# Designing an antibody Fv against a Paenibacillus macquariensis protein

The target is a copper amine oxidase N-terminal domain-containing protein from Paenibacillus macquariensis.

Target sequence, possibly a single domain: MSFNGNTMVPFRELFETYGATVDWDSNTQTVTAVKDTTKIVLMLESQVAYLNDKEYRLIQAPFLEDNHMLVNLRFISESLGAKVSYNKEPKPTVYISWNQS

Starting Fv, numbered sequentially along each chain: VH: EVQLQQSGAELVKPGASVKLSCTSSGFTITESLIQWVKQRPEEGLEWIGRIIPVSGITKYDPKFQGKATITVDTSSNTAYLQLNSLTSEDTALYYCTRFDLLRRPSLQYWGQGTLVTVSA VL: DIQMTQSPASLSASVGETVTITCRASGNINNYLSWFQQKQGKSPQLLVYSASKLVDGVPSRFSGSGSGTQYSLKINSLQPEDFGTYYCQHNYNFLRTFGGGTKLEIK

A model of the two together, with the target as the first chain:
């Protein structure tokens, strides 16, 4: 799904695909994803996320659609050490690759 | 040590407004979720709303939409609750409370409460 | 808006007894339920979150359980410091609503 020129995907499937552990903190209603030494904290409707405790401004805040929290694919994937590329042809396809040991 | 220090008791007239403060020490308020909770005498707890100071976004219980406004001044580590058009039903003890956004498990801290009394 | 019905409103018990406090939600809240303790003259304190997870430092004699619309807080072997008022709260869909409270008094 694209929104404001950004690919947005359900957060749990994305993080689990990258082998990150995912935690929903009901006390703060935030998502924490951890892979290796990388920690991401995301909050619904907030254009500020945390990457390793540092503030990062997102182009698109996480949002709900059909009771799923959608997150920015490129930011999350690249923060977790993946490369993201996109081809329109022959059909719109997002490529995600791992180059890490 | 983490502490939330709330402003002193208020005695106000019906129809007026009041602005309560909640000052943080022992942490930077931008690492927090800040909430306000109302407790009337002999009554239970009511959630008013919350702010995420780092982005400034808020959520309110519908009962408090238009009644309450939550703001923050990050340079002074202080959150505020403004209550408008006060009536006797607004006479209550008001708590601020904080969760840590960055640490797990997220610990919760409470201020001491501020008593607001609305009296003619 | 999901309403919380907490019961009983008050309860008398002796030290050493086991008590159970219940909360019912008007709709499914998917275990997004917390329990708070408020002692006389003090601020509330979080005891249990996500229906069954204890906050660090909370004695293991406290336990939360339930799912869907029905939730319980159980206190085994009551201690003198356990008396006070207990509140449930849902935090489903970014709103938070407290139950009416249960005043737990020493018999």
């Amino acid at each position: 799904m694209s929104f404001n020129g950004n690919t947005m995907v359900p957060f749990r499937e994305l993080f689990e695909t990258y082998g990150a552990t995912v935690d929903w903190d009901s006390n703060t209603q935030t998502v924490t994803a951890v892979k290796d030494t990388t920690k991401i904290v995301l909050m619904l409707e907030s254009q500020v996320a945390y990457l390793n405790d540092k503030e990062y401004r997102l182009i698109q805040a996480p949002f709900l659609e059909d009771n799923h929290m959608l997150v920015n694919l490129r930011f999350i994937s690249e923060s977790l050490g993946a490369k993201v590329s996109y081809n329109k042809e022959p059909k719109p396809t997002v490529y995600i690759s791992w180059n890490q040991s | 040590e983490v502490q939330l220090q709330q402003s002193g008791a208020e005695l106000v007239k019906p129809g007026a407004s009041v602005k309560l403060s909640c000052t943080s020490s022992g942490f930077t308020i931008t690492e927090s979720l800040i909430q306000w909770v109302k407790q009337r005498p002999e009554e239970g707890l009511e959630w008013i709303g919350r702010i995420i100071p780092v982005s400034g976004i808020t959520k309110y219980d519908p009962k408090f939409q238009g009644k309450a406004t939550i703001t923050v001044d990050t340079s002074s580590n202080t959150a505020y609750l403004q209550l408008n058009s006060l009536t006797s039903e607004d006479t209550a003890l008001y708590y601020c409370t904080r969760f840590d956004l960055l640490r797990r498990p997220s610990l919760q801290y409470w201020g001491q409460g501020t008593l607001v009394t609305v009296s003619a | 808006d999901i309403q919380m019905t907490q019961s009983p409103a008050s309860l008398s018990a002796s030290v050493g007894e086991t008590v159970t406090i219940t909360c019912r939600a008007s709709g499914n809240i998917n275990n997004y339920l917390s329990w708070f303790q408020q002692k006389q003259g003090k601020s509330p304190q979080l005891l249990v979150y996500s229906a069954s997870k204890l906050v660090d430092g909370v004695p293991s004699r406290f336990s939360g359980s339930g799912s869907g619309t029905q939730y319980s807080l159980k206190i085994n072997s009551l201690q003198p410091e356990d008396f006070g008022t207990y509140y449930c709260q849902h935090n489903y869909n970014f709103l938070r609503t407290f139950g009416g409270g249960t005043k737990l008094e020493i018999k």

All structures and outcomes here are computed predictions, and none comes from an experiment.

1. Heavy-chain L33M and L102I together are expected to hurt greatly. In the starting design, heavy-chain L33 rests against target T28, while heavy-chain L102 lies against target Y50 and D53 and hydrogen bonds through its backbone to target K39. Both replacements stay hydrophobic, which suggests that shape matters at one or both sites. The variant cannot be placed reliably on the target, so its contacts are unknown, and the starting design remains the incumbent, or best so far.

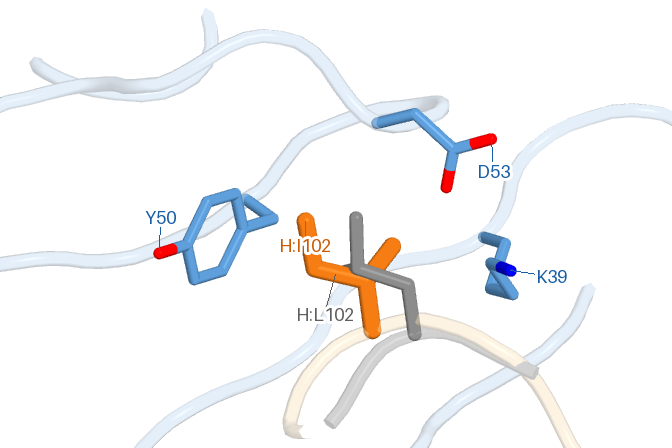
Heavy-chain L102I beside target K39, Y50 and D53, with the old side chain in gray, the new one in orange and target residues in blue. Each close-up shows one of several predicted models, with close polar atoms joined by dashes; the text goes by what most predictions agree on, which may be fewer bonds.

2. With heavy-chain F99D and R103N, the Fv is predicted to bind far worse. Heavy-chain F99 covers N27 and T28 in a target loop, whereas heavy-chain R103 has no lasting contact. Trading an aromatic ring for a small, charged group that is costly to bury is a plausible cause. However, the replacements are not separated, and no dependable bound structure emerges. Both are dropped.

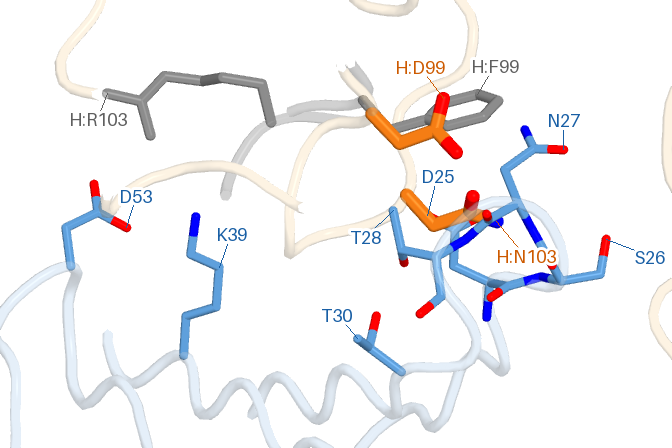
Heavy-chain F99D and R103N, laid onto the earlier design's pose, near target D25 to T28, K39 and D53.

3. Heavy-chain I52V and R103L, with light-chain N91M, are predicted to be very harmful. Heavy-chain I52 touches target M43, and valine would shorten its reach. Light-chain N91 hydrogen bonds to the backbone of target S26, a role methionine's side chain cannot fill, and its own backbone bonds to target Q29. Either change might matter, but the variant's placement is too uncertain to tell. The incumbent stays.

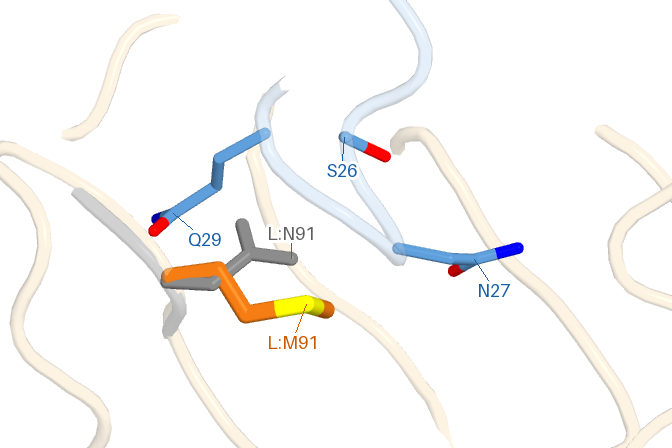
Light-chain N91M, superimposed on the earlier design's pose, with target S26, N27 and Q29.

4. This round combines heavy-chain F99E with light-chain S50R and F94L, and predicted binding is much worse. The incumbent sets heavy-chain F99 against target N27 and T28, hydrogen bonds light-chain S50 to target S26, and fits light-chain F94 among target W24, Q29 and L44. The variant has no reliable position and is discarded. An acid at heavy-chain 99 again accompanies a large loss, hinting that this loop prefers an uncharged cover.

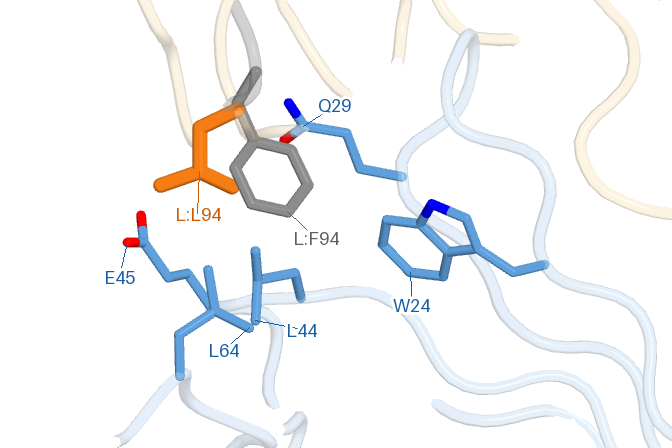
Light-chain F94L among target W24, Q29, L44, E45 and L64.

5. Heavy-chain E31I and S106G are expected to hurt severely. Heavy-chain E31 only grazes target Y50, but heavy-chain S106 hydrogen bonds to target D25. Glycine removes the hydroxyl and may also loosen CDR-H3. Without a trustworthy model of the new complex this remains conjecture, and the isoleucine may share the blame. Neither is kept.

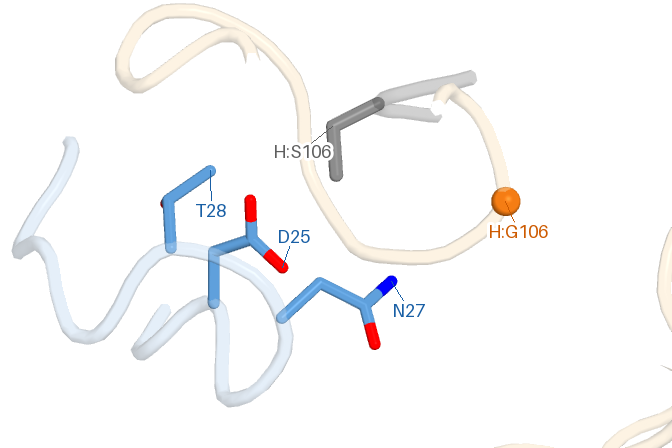
Heavy-chain S106G, overlaid on the earlier design's pose, near target D25, N27 and T28.

6. Heavy-chain T30R and I57V are predicted to be helpful. Heavy-chain R30 keeps threonine's backbone hydrogen bond to target Y50 and adds a salt bridge to E55, on a target strand. Heavy-chain V57 still meets target E45 but gives up isoleucine's contact with target S46. A long, positive side chain reaching an acid is the likelier source of the gain, although the round does not isolate it. Both replacements enter the new incumbent.

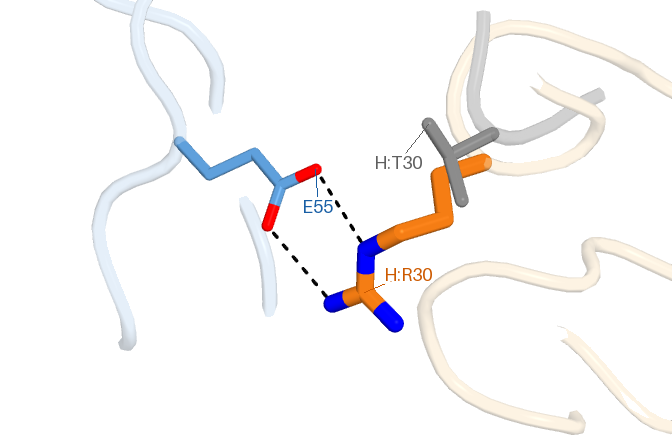
Heavy-chain T30R with target E55.

7. Heavy-chain S55M and L102G plus light-chain R96H give an Fv predicted to bind far worse. In the incumbent, heavy-chain S55 hydrogen bonds to target S46 and sits against target V48. Heavy-chain L102 spans target V41, Y50 and D53, and light-chain R96 bonds to the backbone of target N27. A hydroxyl, a hydrophobic side chain and a long hydrogen-bond donor disappear at once, and any of these losses could count. The binding geometry is unresolved, and the incumbent holds.

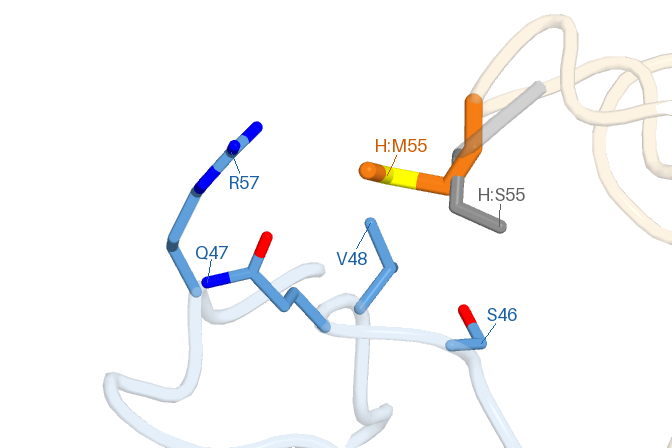
Heavy-chain S55M near target S46, Q47, V48 and R57.

8. With heavy-chain L101V and light-chain N93G, the modelled interface improves. Heavy-chain V101 retains leucine's contacts with target T28 and M43 and also meets target Y50. Light-chain N93 has no consistent partner, whereas G93 makes a backbone hydrogen bond to target Q29, perhaps because glycine lets CDR-L3 adjust. Heavy-chain I52 also gains contact with target S46. Either replacement could be responsible, and both are carried forward.

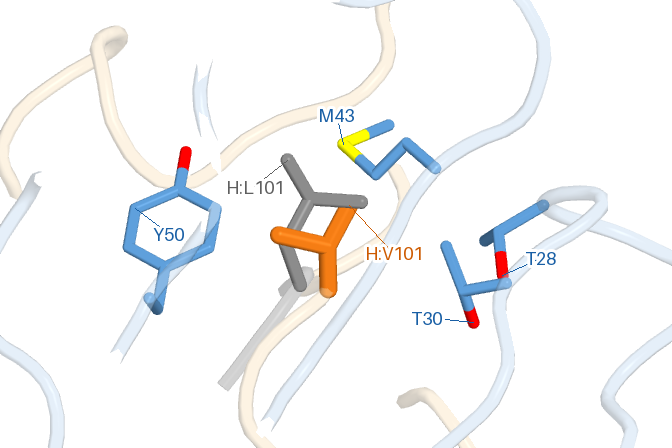
Heavy-chain L101V among target T28, T30, M43 and Y50.

9. Heavy-chain S55R and P105S, with light-chain N91L, make the modelled interface deteriorate sharply. Heavy-chain R55 bonds to the backbone of target E45 in place of serine's bond to target S46. Light-chain L91 still touches target S26 but lacks asparagine's hydrogen bonds to target S26 and N27. Heavy-chain S105 bonds to target D25 and N27, where proline has no steady partner. Other contacts appear too, but heavy-chain I52 leaves target M43 and S46, and heavy-chain R30 loses its bond to target Y50. The new contacts apparently cannot repay the disturbed fit, and the incumbent is unchanged.

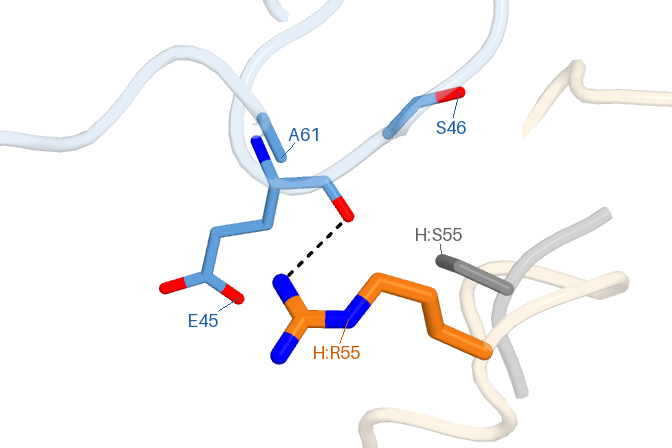
Heavy-chain S55R, with the old binder laid onto the new pose, near target E45, S46 and A61.

10. Heavy-chain V54F and light-chain N91W are predicted to be strongly harmful. Heavy-chain V54 sits against target strand residues V48 and E55, while light-chain N91 hydrogen bonds to target S26 and N27. Large rings may crowd these sites, and tryptophan cannot reproduce an amide's bonding pattern. No credible placement is available to check either idea, and the pair is rejected.

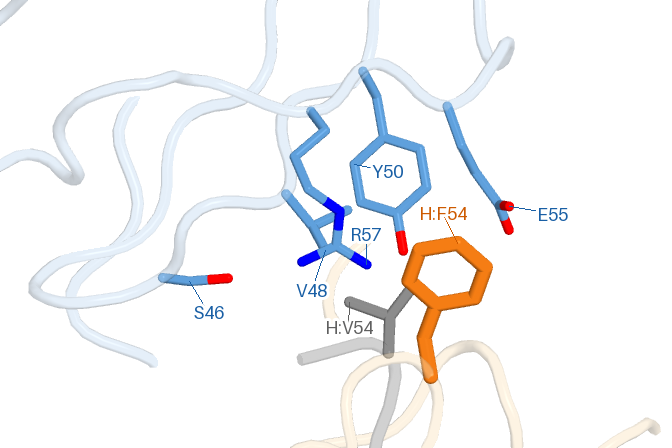
Heavy-chain V54F beside target S46, V48, Y50, E55 and R57.

11. Light-chain N91S and F94A are predicted to be harmless, leaving the design about level with the incumbent. Light-chain S91 preserves the hydrogen bonds to target S26 and N27, consistent with a site that accepts small polar groups. Light-chain A94 merely brushes target Q29, whereas phenylalanine contacts target Q29, L44, E45 and L64. Heavy-chain V101 also loses target T28. The ring may be dispensable, or serine may offset its loss. With no clear gain, the incumbent stays.

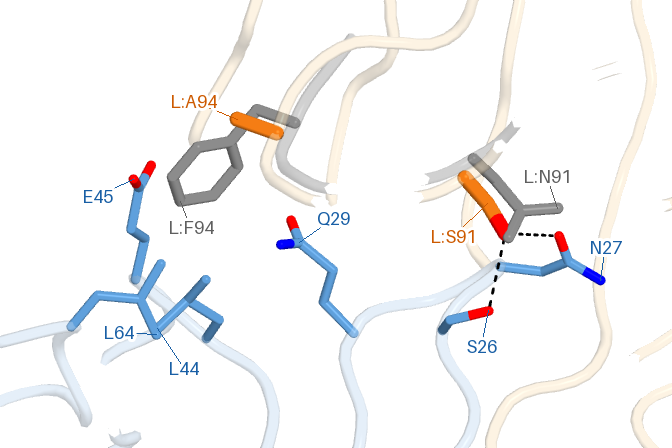
Light-chain N91S and F94A with target S26, N27, Q29, L44, E45 and L64.

12. Heavy-chain R50F with light-chain F94L is expected to hurt greatly. The incumbent's heavy-chain R50 forms a salt bridge with target E45, while phenylalanine instead leans on target Q29. Light-chain L94 only skims target Q29 and L44. Heavy-chain I52 again leaves target M43 and S46, and heavy-chain R30 loses its bond to target Y50. Since round 11 tolerates removing the light-chain ring, suspicion falls more on losing the arginine, though leucine may behave differently from alanine. Neither replacement is retained.

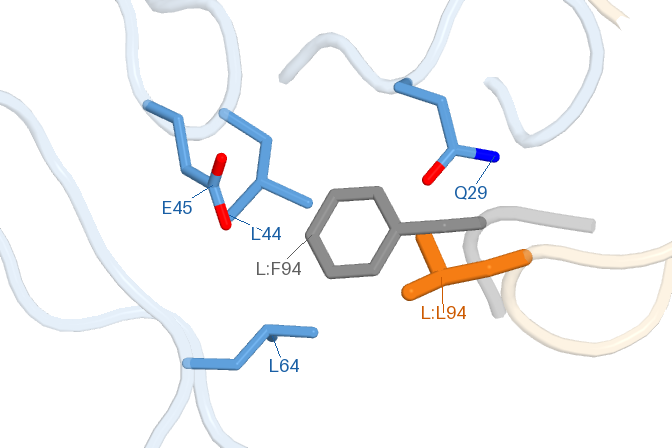
Light-chain F94L beside target Q29, L44, E45 and L64.

13. The variant with heavy-chain E31I and light-chain G93L is predicted to bind worse. Heavy-chain I31 grazes target Y50 just as glutamate does, and light-chain L93 keeps the backbone hydrogen bond to target Q29. Further hydrogen bonds even form with target Q29 and T30, so the contacts do not explain the decline. The incumbent remains.

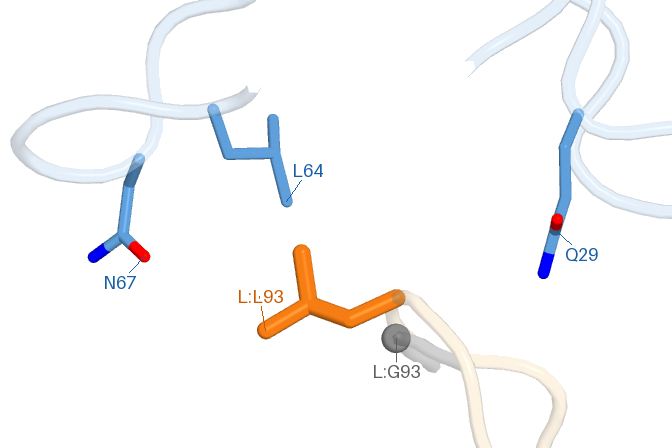
Light-chain G93L near target Q29, L64 and N67.

14. Heavy-chain E31R, P53A and V101L are expected to help. Heavy-chain R31 remains at the fringe of target Y50, and heavy-chain 53 has no regular contact before or after. The restored heavy-chain L101 meets target M43 but loses valine's contacts with target T28 and Y50. Elsewhere, heavy-chain R30 settles against target E55, and heavy-chain L33 and R50 engage target Q29, while backbone bonds to target Y50 and K39 disappear, as does the contact of heavy-chain I52 with target S46. These mixed changes identify no clear cause, though the loops may sit more favorably. All three replacements pass into the incumbent.

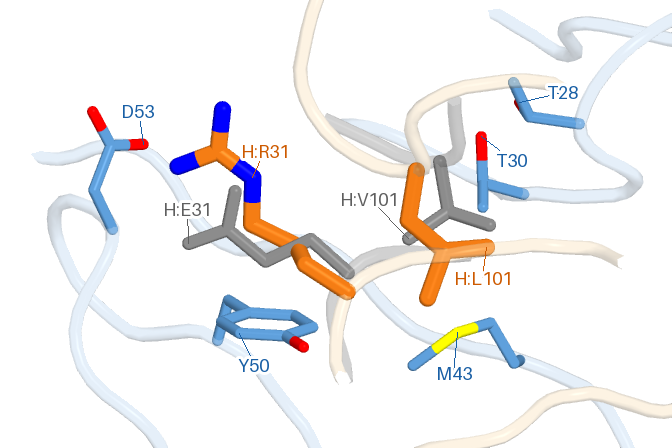
Heavy-chain V101L and E31R with target T28, T30, M43, Y50 and D53.

15. With heavy-chain L33M and R50I, the modelled interface deteriorates. Heavy-chain M33 keeps target T28 but loses target Q29, and heavy-chain I50 offers nothing in place of arginine's hydrogen bond to that glutamine. Light-chain F94 loses its backbone bond to target Q29 and its contact with target W24, and heavy-chain I52 leaves target M43. Gains along target S26 to T28 seem insufficient to offset the weaker hold around target Q29. The pair is dropped.

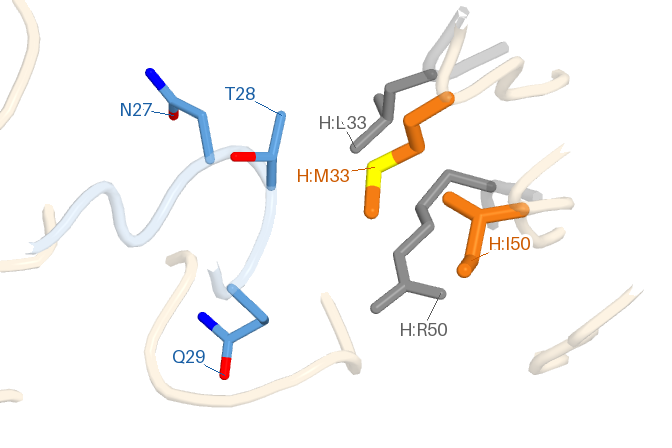
Heavy-chain L33M and R50I near target N27, T28 and Q29.

The best design overall is the incumbent from round 14, which is predicted to bind far better than the start and has a confidently modelled interface. It carries heavy-chain T30R, E31R, P53A and I57V and light-chain N93G, with heavy-chain 101 back at leucine.

Final sequence: VH: EVQLQQSGAELVKPGASVKLSCTSSGFTIRRSLIQWVKQRPEEGLEWIGRIIAVSGVTKYDPKFQGKATITVDTSSNTAYLQLNSLTSEDTALYYCTRFDLLRRPSLQYWGQGTLVTVSA VL: DIQMTQSPASLSASVGETVTITCRASGNINNYLSWFQQKQGKSPQLLVYSASKLVDGVPSRFSGSGSGTQYSLKINSLQPEDFGTYYCQHNYGFLRTFGGGTKLEIK

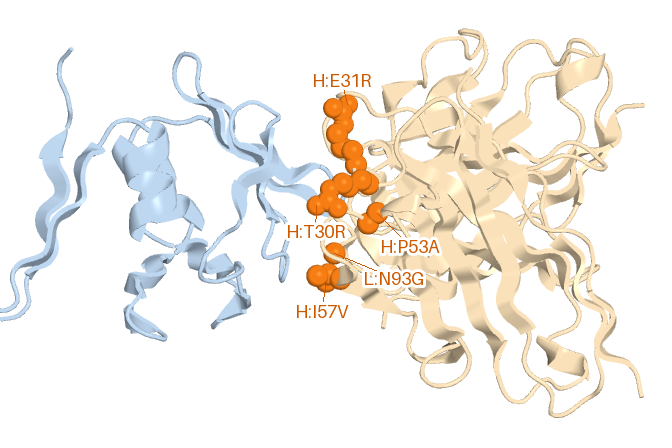
The whole final complex, with the target in pale blue, the binder in pale orange and side chains that differ from the start as orange spheres.

Because every round changes several residues, preferences at single positions are inferences. Along target W24 to T30, the predictions favor hydrogen bonds surrounded by hydrophobic cover. Light-chain 91 suits a small polar residue, asparagine or serine, facing target S26. Heavy-chain R104 pairs with target D25, heavy-chain R50 bonds to target Q29, and light-chain R96 bonds to the target loop's backbone. Heavy-chain L33 and F99 and light-chain Y32 and F94 supply the cover, although the last can shrink to alanine alongside light-chain S91.

Across target V41 to E55, the predictions favor aliphatic side chains flanked by positive charges. Heavy-chain I52 and L101 meet target M43, heavy-chain V54 meets target V48, and heavy-chain L102 meets target V41 and Y50. Heavy-chain S55 offers a small hydroxyl to target S46, while heavy-chain R30 and K59 pair with target E55 and E45, respectively.

The predictions disfavor combinations that put an acid at heavy-chain 99, a hydrophobic residue at heavy-chain 50, or bulk at heavy-chain 54, heavy-chain 55 or light-chain 91, as well as those that replace heavy-chain L33 or L102. They favor preserving this core while adjusting its edges, with arginines at heavy-chain 30 and 31 and glycine at light-chain 93.